# Side-chain substitutions in a minibinder for an LpdD-like protein

The target is an LpdD-like chaperone-like domain-containing protein from Desulfovibrio.

Target sequence: MEKPQPFLLRCTHGRLALELRLLPAGQDWQLLLTGGDAHIGAVILAEPADATPPGAPEAAPAQAAGQTAATPATAGTKDGVRLHVLRRTGHHDDKAALPLARDYCRALKSTVCVSAGIHYDHISREEIDTVLALARMLGACGLRRLRRLQENDHADSERS

Starting binder: GKRKKKIRIGLEYEKLGSDEPLTEKEKREIKEELLESMLEFVESFIKHPILSSKATFYFPSELSNLLVYDMVIEVPENEDN

Structure prediction before any mutation:
Amino acid sequence: MEKPQPFLLRCTHGRLALELRLLPAGQDWQLLLTGGDAHIGAVILAEPADATPPGAPEAAPAQAAGQTAATPATAGTKDGVRLHVLRRTGHHDDKAALPLARDYCRALKSTVCVSAGIHYDHISREEIDTVLALARMLGACGLRRLRRLQENDHADSERS
Amino acid sequence: GKRKKKIRIGLEYEKLGSDEPLTEKEKREIKEELLESMLEFVESFIKHPILSSKATFYFPSELSNLLVYDMVIEVPENEDN
Repeated sequence: MEKPQPFLLRCTHGRLALELRLLPAGQDWQLLLTGGDAHIGAVILAEPADATPPGAPEAAPAQAAGQTAATPATAGTKDGVRLHVLRRTGHHDDKAALPLARDYCRALKSTVCVSAGIHYDHISREEIDTVLALARMLGACGLRRLRRLQENDHADSERS
Repeated sequence: GKRKKKIRIGLEYEKLGSDEPLTEKEKREIKEELLESMLEFVESFIKHPILSSKATFYFPSELSNLLVYDMVIEVPENEDN
């Protein structure tokens, strides 16, 4: 299968500007969502729930997983996606990242890692809501691109 | 009477790790994907009726792997005072 091309999506609205970088790792994807004073405030790993993790205990109901040395990891399973969340104290970037991780994992049936860091000084509540909506727009657009690339790959293979 | 306000939204696509120009097929596909994504954002996030919209599509000059889409929409401004 031909290697997917990495790409960048950028959006703007007023003083708000977000970037989403999408990089392939084999069949998996790494996404980086940033805005303003970019950083890493949260990391989400999403994997298909039918994948059995090596050495993992028998799956419990979706609960916070505090039994490993890796805190503050959180594990949960919903809609066929297992999620692991690392969030820095005082950061809420997981709110922007988590829907992307879930949606991409479900659609691509592959592992997706989303790192996010968005910071604006004196951000208002309205601006926070706008950031979340802009992040969803970038996510939806990126997923359209990836699905179209998969469709084109299948069509080209059939012609060969 | 009521006044109108303009809301501006930009959305851009750029290839990473390649200097090859976008093909005509890529341009058509990505243009559709950007527009659809922006319209969904507007419909789900903008709570006012949309009175008009204009989307401007362009490529920056020469050898660019970049595609830019700007949308300007007009909505009624609230004047309930």

All structures and effects on binding described here are computed predictions, and none has been measured.

## Candidate 1: L16N+F45Y

L16N+F45Y ranks about level with the starting design, which remains the running best. In a binder loop, L16 lies against target P6, F7 and L8. Polar asparagine keeps the backbone hydrogen bond to P6 but gives up this packing and a bond to target Q5. On the binder's first helix, Y45 keeps F45's contact with target T130, leaves A133 and hydrogen-bonds to target H13. The two effects may offset each other, or both may be small.

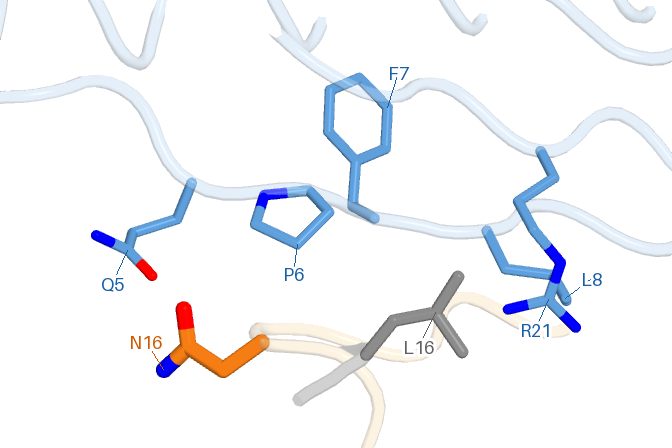
L16N beside target Q5, P6, F7, L8 and R21, with the old side chain gray, the new one orange and target residues blue. Only one of the repeated predictions is pictured each time, with dashes for its possible hydrogen bonds; some don't hold up in repeat predictions, and the text doesn't count them.

## Candidate 2: E12P

E12P brings a large predicted loss and is discarded. E12, in the binder's first strand, pairs backbone to backbone with target R10 and forms a salt bridge with its side chain. With proline, the binder has no reliably predicted placement. Proline lacks an amide hydrogen and fits poorly in a regular strand, so it probably disrupts the pairing.

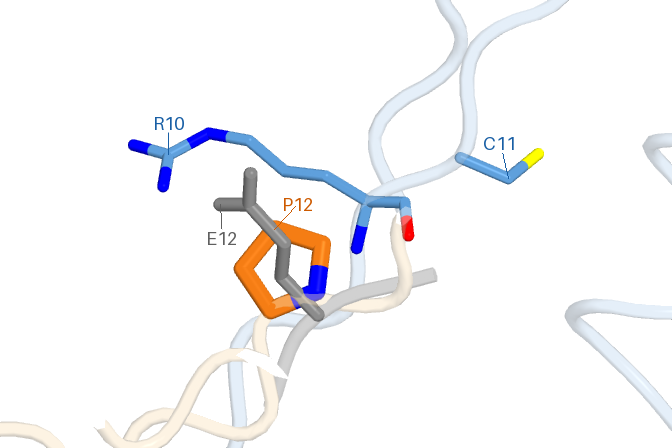
E12P near target R10 and C11.

## Candidate 3: S44K

S44K ranks higher and becomes the running best. Neither serine nor lysine at this position in the binder's first helix makes a lasting target contact. Elsewhere, binder I9 loses its packing with target M137, and binder L16 its bond to target Q5. Lysine favors helices more than serine does and may steady the fold, but the contacts do not explain the gain.

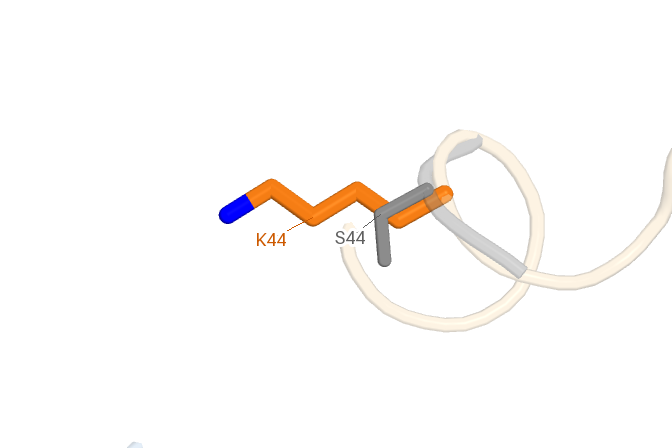
S44K, with no target residue close enough to be drawn.

## Candidate 4: K15R

K15R makes no appreciable difference to the ranking and is not kept. At this position in the binder's first strand, both long, positive side chains rest against target Q5. Arginine's larger charged group finds no new partner.

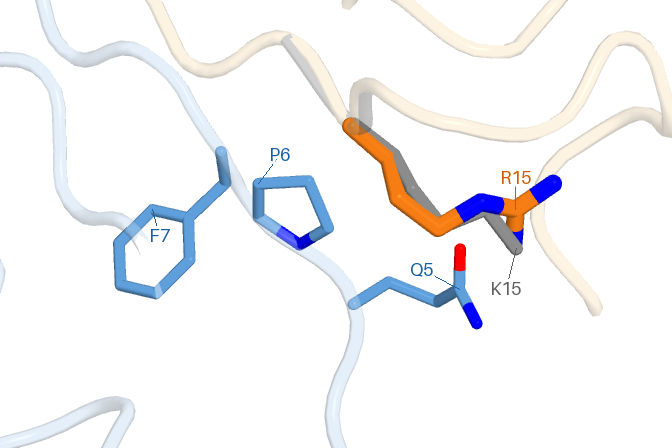
K15R beside target Q5, P6 and F7.

## Candidate 5: K15R+T23S

K15R+T23S also ties with the running best, which stays unchanged. Binder R15 again lies against target Q5. Position 23, in a binder loop, makes no stable target contact as either threonine or serine, so removing its methyl group appears to matter little.

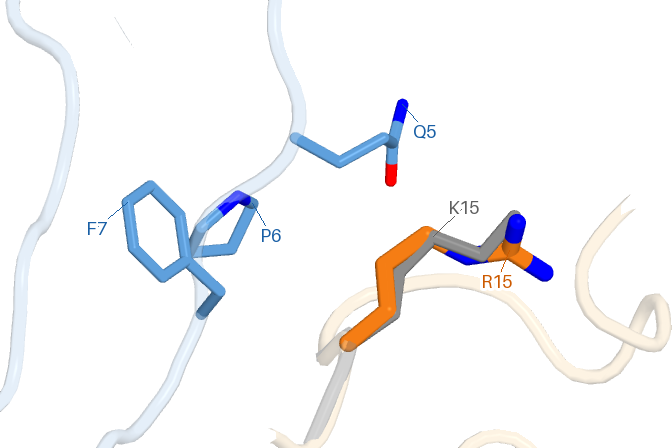
K15R with target Q5, P6 and F7.

## Candidate 6: F41M

F41M is expected to hurt binding and is set aside. From the binder's first helix, F41 covers a hydrophobic patch formed by A133, L134 and M137 on a target helix. Methionine reaches the same residues, but a flexible chain may fill the space less well than a broad, rigid ring. Binder G10 also loses a backbone hydrogen bond to target T12, and binder Y13 its contact with target R145.

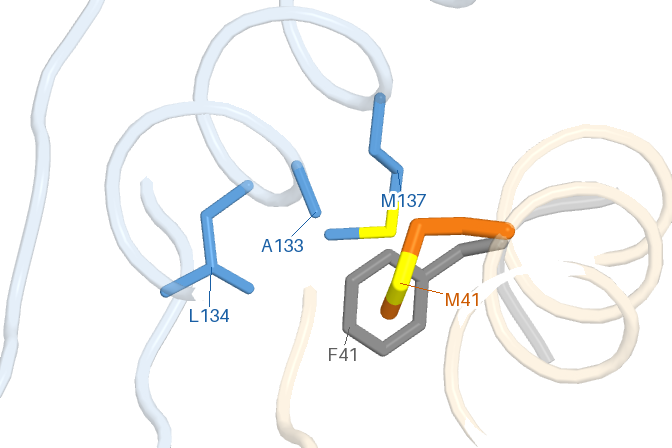
F41M against target A133, L134 and M137.

## Candidate 7: Y13F+K15Y

With Y13F+K15Y the ranking holds steady, and neither substitution is adopted. Both lie in the binder's first strand. F13 meets target F7, L9 and R145 just as tyrosine does, suggesting that the ring matters more than the hydroxyl. Y15 keeps the contact with target Q5, reaches F7 and hydrogen-bonds to R145, yet these additions bring no net predicted gain.

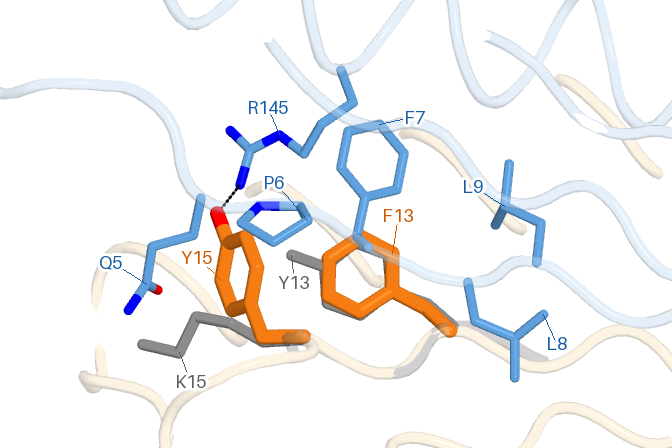
Y13F+K15Y among target Q5, P6, F7, L8, L9 and R145.

## Candidate 8: F45M

F45M ranks worse, so phenylalanine stays. The binder's F45 spans target T130 and A133, whereas methionine reaches only A133. Binder L11 also loses contact with target M137, and binder K15 with target Q5. As at position 41, a flat ring may seat the helix better than a flexible chain does.

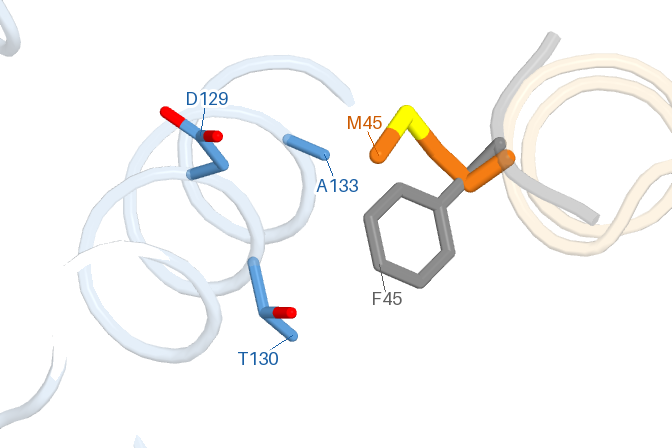
F45M near target D129, T130 and A133.

## Candidate 9: E33D+F45H

There is no clear predicted gain or loss for E33D+F45H, and the running best stands. In the binder's first helix, E33 lies along target R144 and R145 and forms a salt bridge with R145. The shorter aspartate keeps the R144 contact and pairs with target R148 instead. Binder H45 touches only target A133, as methionine does. Losing T130 is therefore unlikely to be the whole explanation for F45M, and keeping a ring may matter more.

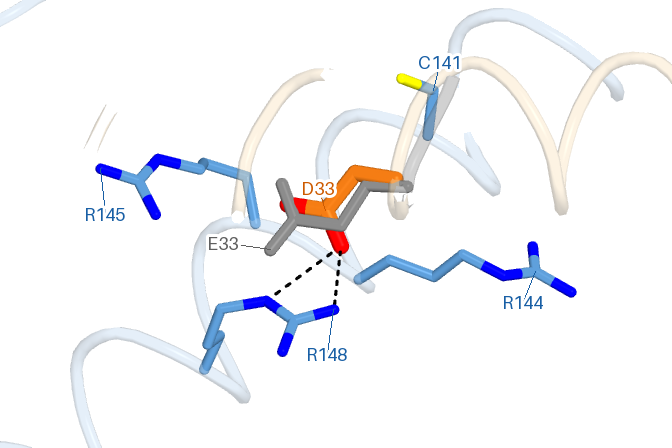
E33D beside target C141, R144, R145 and R148.

## Candidate 10: L11E

L11E ranks far lower and is rejected. L11 projects from the binder's first strand onto the hydrophobic side chain of target M137. With glutamate there, no dependable model of the complex emerges. The likely reason is the cost of stripping water from a charged group and burying it in a nonpolar site.

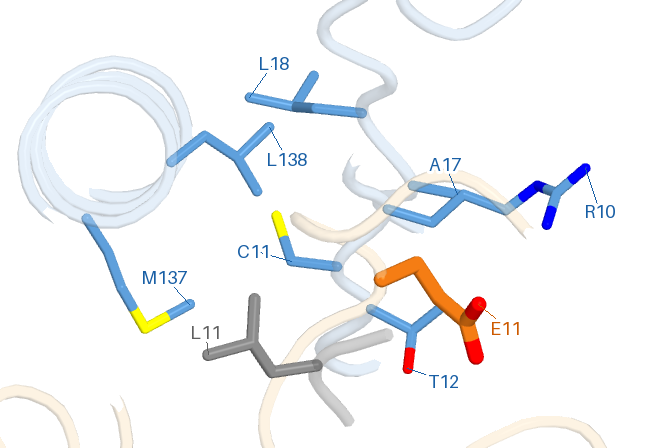
L11E laid onto the earlier design's pose, among target R10, C11, T12, A17, L18, M137 and L138.

## Candidate 11: I9F+E26R

I9F+E26R is expected neither to help nor to hurt, and is not carried forward. In the binder's first strand, I9 only grazes target T12, H13 and M137, and the larger phenylalanine does no more. In the first helix, E26 has marginal contact with target R145, while R26 forms a salt bridge with target E2. Binder K25 meanwhile loses its hydrogen bond to target N152, which may offset that new pair.

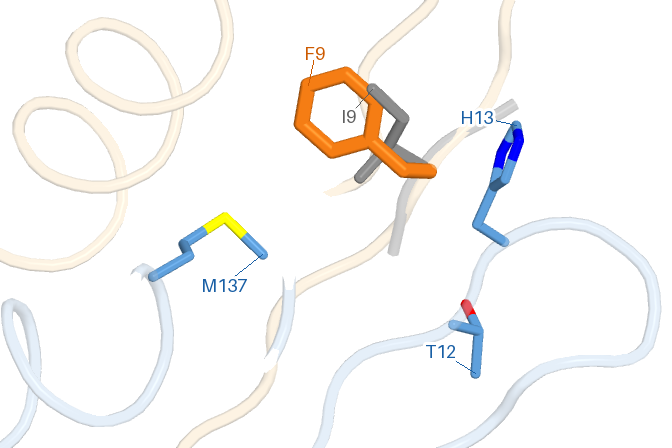
I9F near target T12, H13 and M137.

## Candidate 12: F45Y+N65V

F45Y+N65V gives a predicted gain and joins S44K in the running best. Binder Y45 keeps a ring against target A133 but leaves T130. Position 65, in the binder's third strand, has no persistent target contact before or after, although valine suits strands better than asparagine and may support the fold.

Along the binder's first strand and following loop, I9 gains packing with target H13, E14 gains packing with target L8, and L16 recovers its bond to target Q5. Binder G10 loses a backbone bond to target T12. Neither substitution is tested alone, so the credit belongs to the pair.

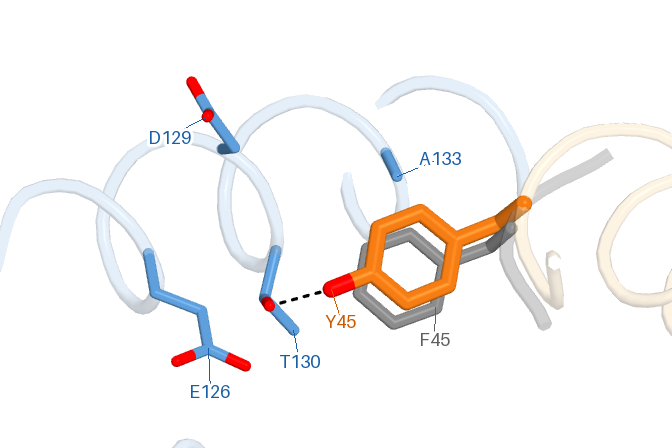
F45Y beside target E126, D129, T130 and A133.

## Candidate 13: E12R+L16E

E12R+L16E ranks about the same as the running best and is dropped. Binder R12 preserves the backbone pairing with target R10, although like charges now replace the salt bridge. The contrast with E12P suggests that the backbone is what counts here. Binder E16 keeps leucine's contacts with target P6, F7 and L8, loses the bond to Q5 and gains a salt bridge with target R21, possibly compensating for the one lost.

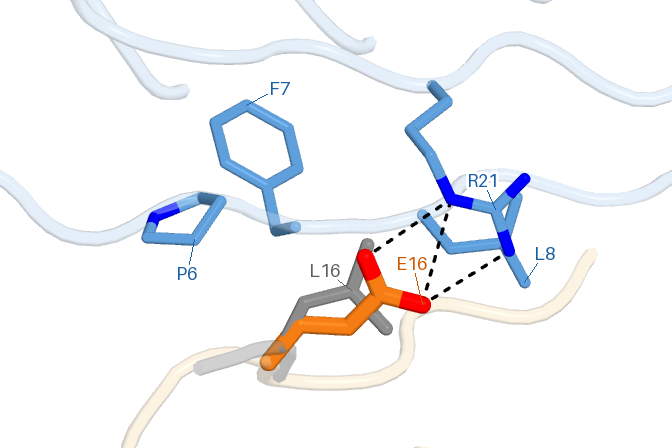
L16E near target P6, F7, L8 and R21.

## Candidate 14: R8E

R8E leaves the ranking essentially unchanged and is not retained. In the binder's first strand, R8 only brushes target T12, H13 and G14, and glutamate brushes T12 and H13. Such slight contact probably explains why reversing the charge is tolerated.

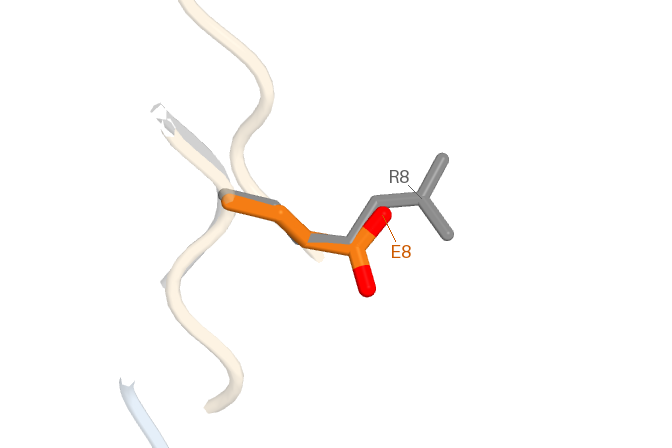
R8E, with no target residue near enough to be shown.

## Candidate 15: E40K

The predicted effect of E40K is negligible, so glutamate stays. E40, in the binder's first helix, forms a salt bridge with target R144, which lysine scarcely reaches. In the running best, binder E36 also pairs with R144, which may make the E40 bridge dispensable.

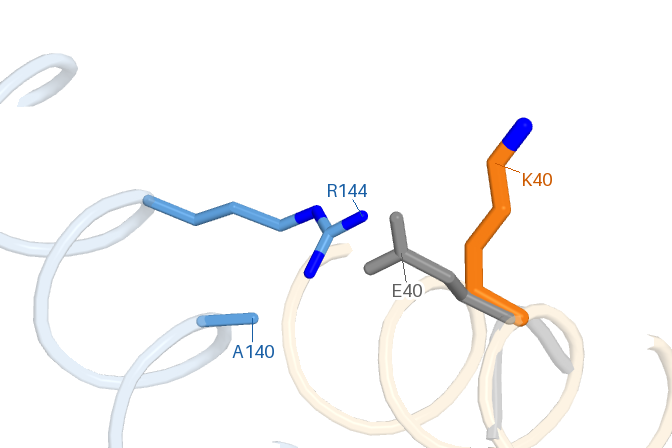
E40K beside target A140 and R144.

## Candidate 16: R8A+E33D

R8A+E33D ranks alongside the running best without replacing it. Binder A8 skims the same target residues as arginine. Binder D33 preserves the contacts with target R144 and R145 and the salt bridges with R145 and R148, although binder E29 loses its own bridge to R148. Either acidic side chain seems adequate at position 33.

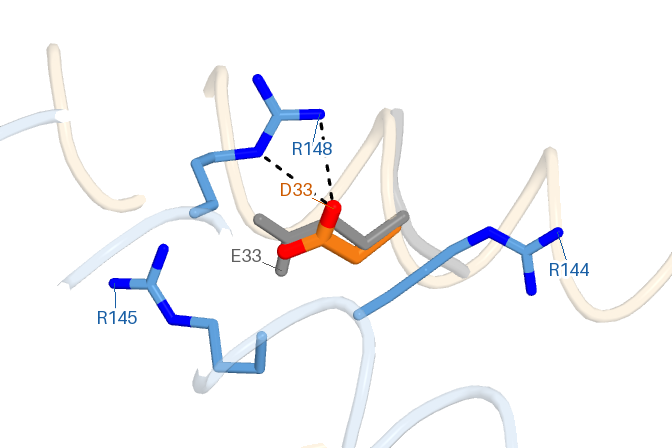
E33D with target R144, R145 and R148.

## The resulting design

The best design overall is candidate 12, which carries S44K+F45Y+N65V. It ranks far higher than the starting design, and its interface is predicted with confidence.

Final binder: GKRKKKIRIGLEYEKLGSDEPLTEKEKREIKEELLESMLEFVEKYIKHPILSSKATFYFPSELSVLLVYDMVIEVPENEDN

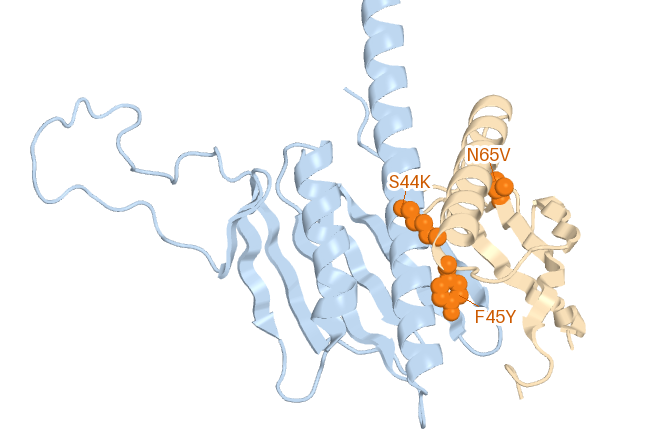
The whole final complex, with the target pale blue, the binder pale orange and the side chains that differ from the start as orange spheres.

## What the predictions favor for this target

The predictions favor a binder strand that extends the target's sheet, with binder G10, E12, E14 and L16 bonding to the backbone of target T12, R10, L8 and P6. Proline at binder position 12 should be avoided, while the charge there seems less important.

Nonpolar packing supports this pairing. Binder L11 and M38 meet target M137, and position 11 is best kept hydrophobic and uncharged. An aromatic ring at binder position 13 suits target F7, L9 and R145. Against the target helix around A133, the models prefer phenylalanine at binder position 41 and a ring at 45, with methionine ranking lower at both.

Acidic binder residues 29, 32, 33, 36 and 40 complement target R144, R145 and R148, although the bridge from position 40 appears expendable. Binder positions 8, 9 and 15 accept the alternatives tried, and extra contacts alone do not ensure a predicted gain. Both improvements include a substitution that makes no lasting target contact, so the predictions favor keeping K44, and V65 together with Y45, possibly because they support the binder's own fold.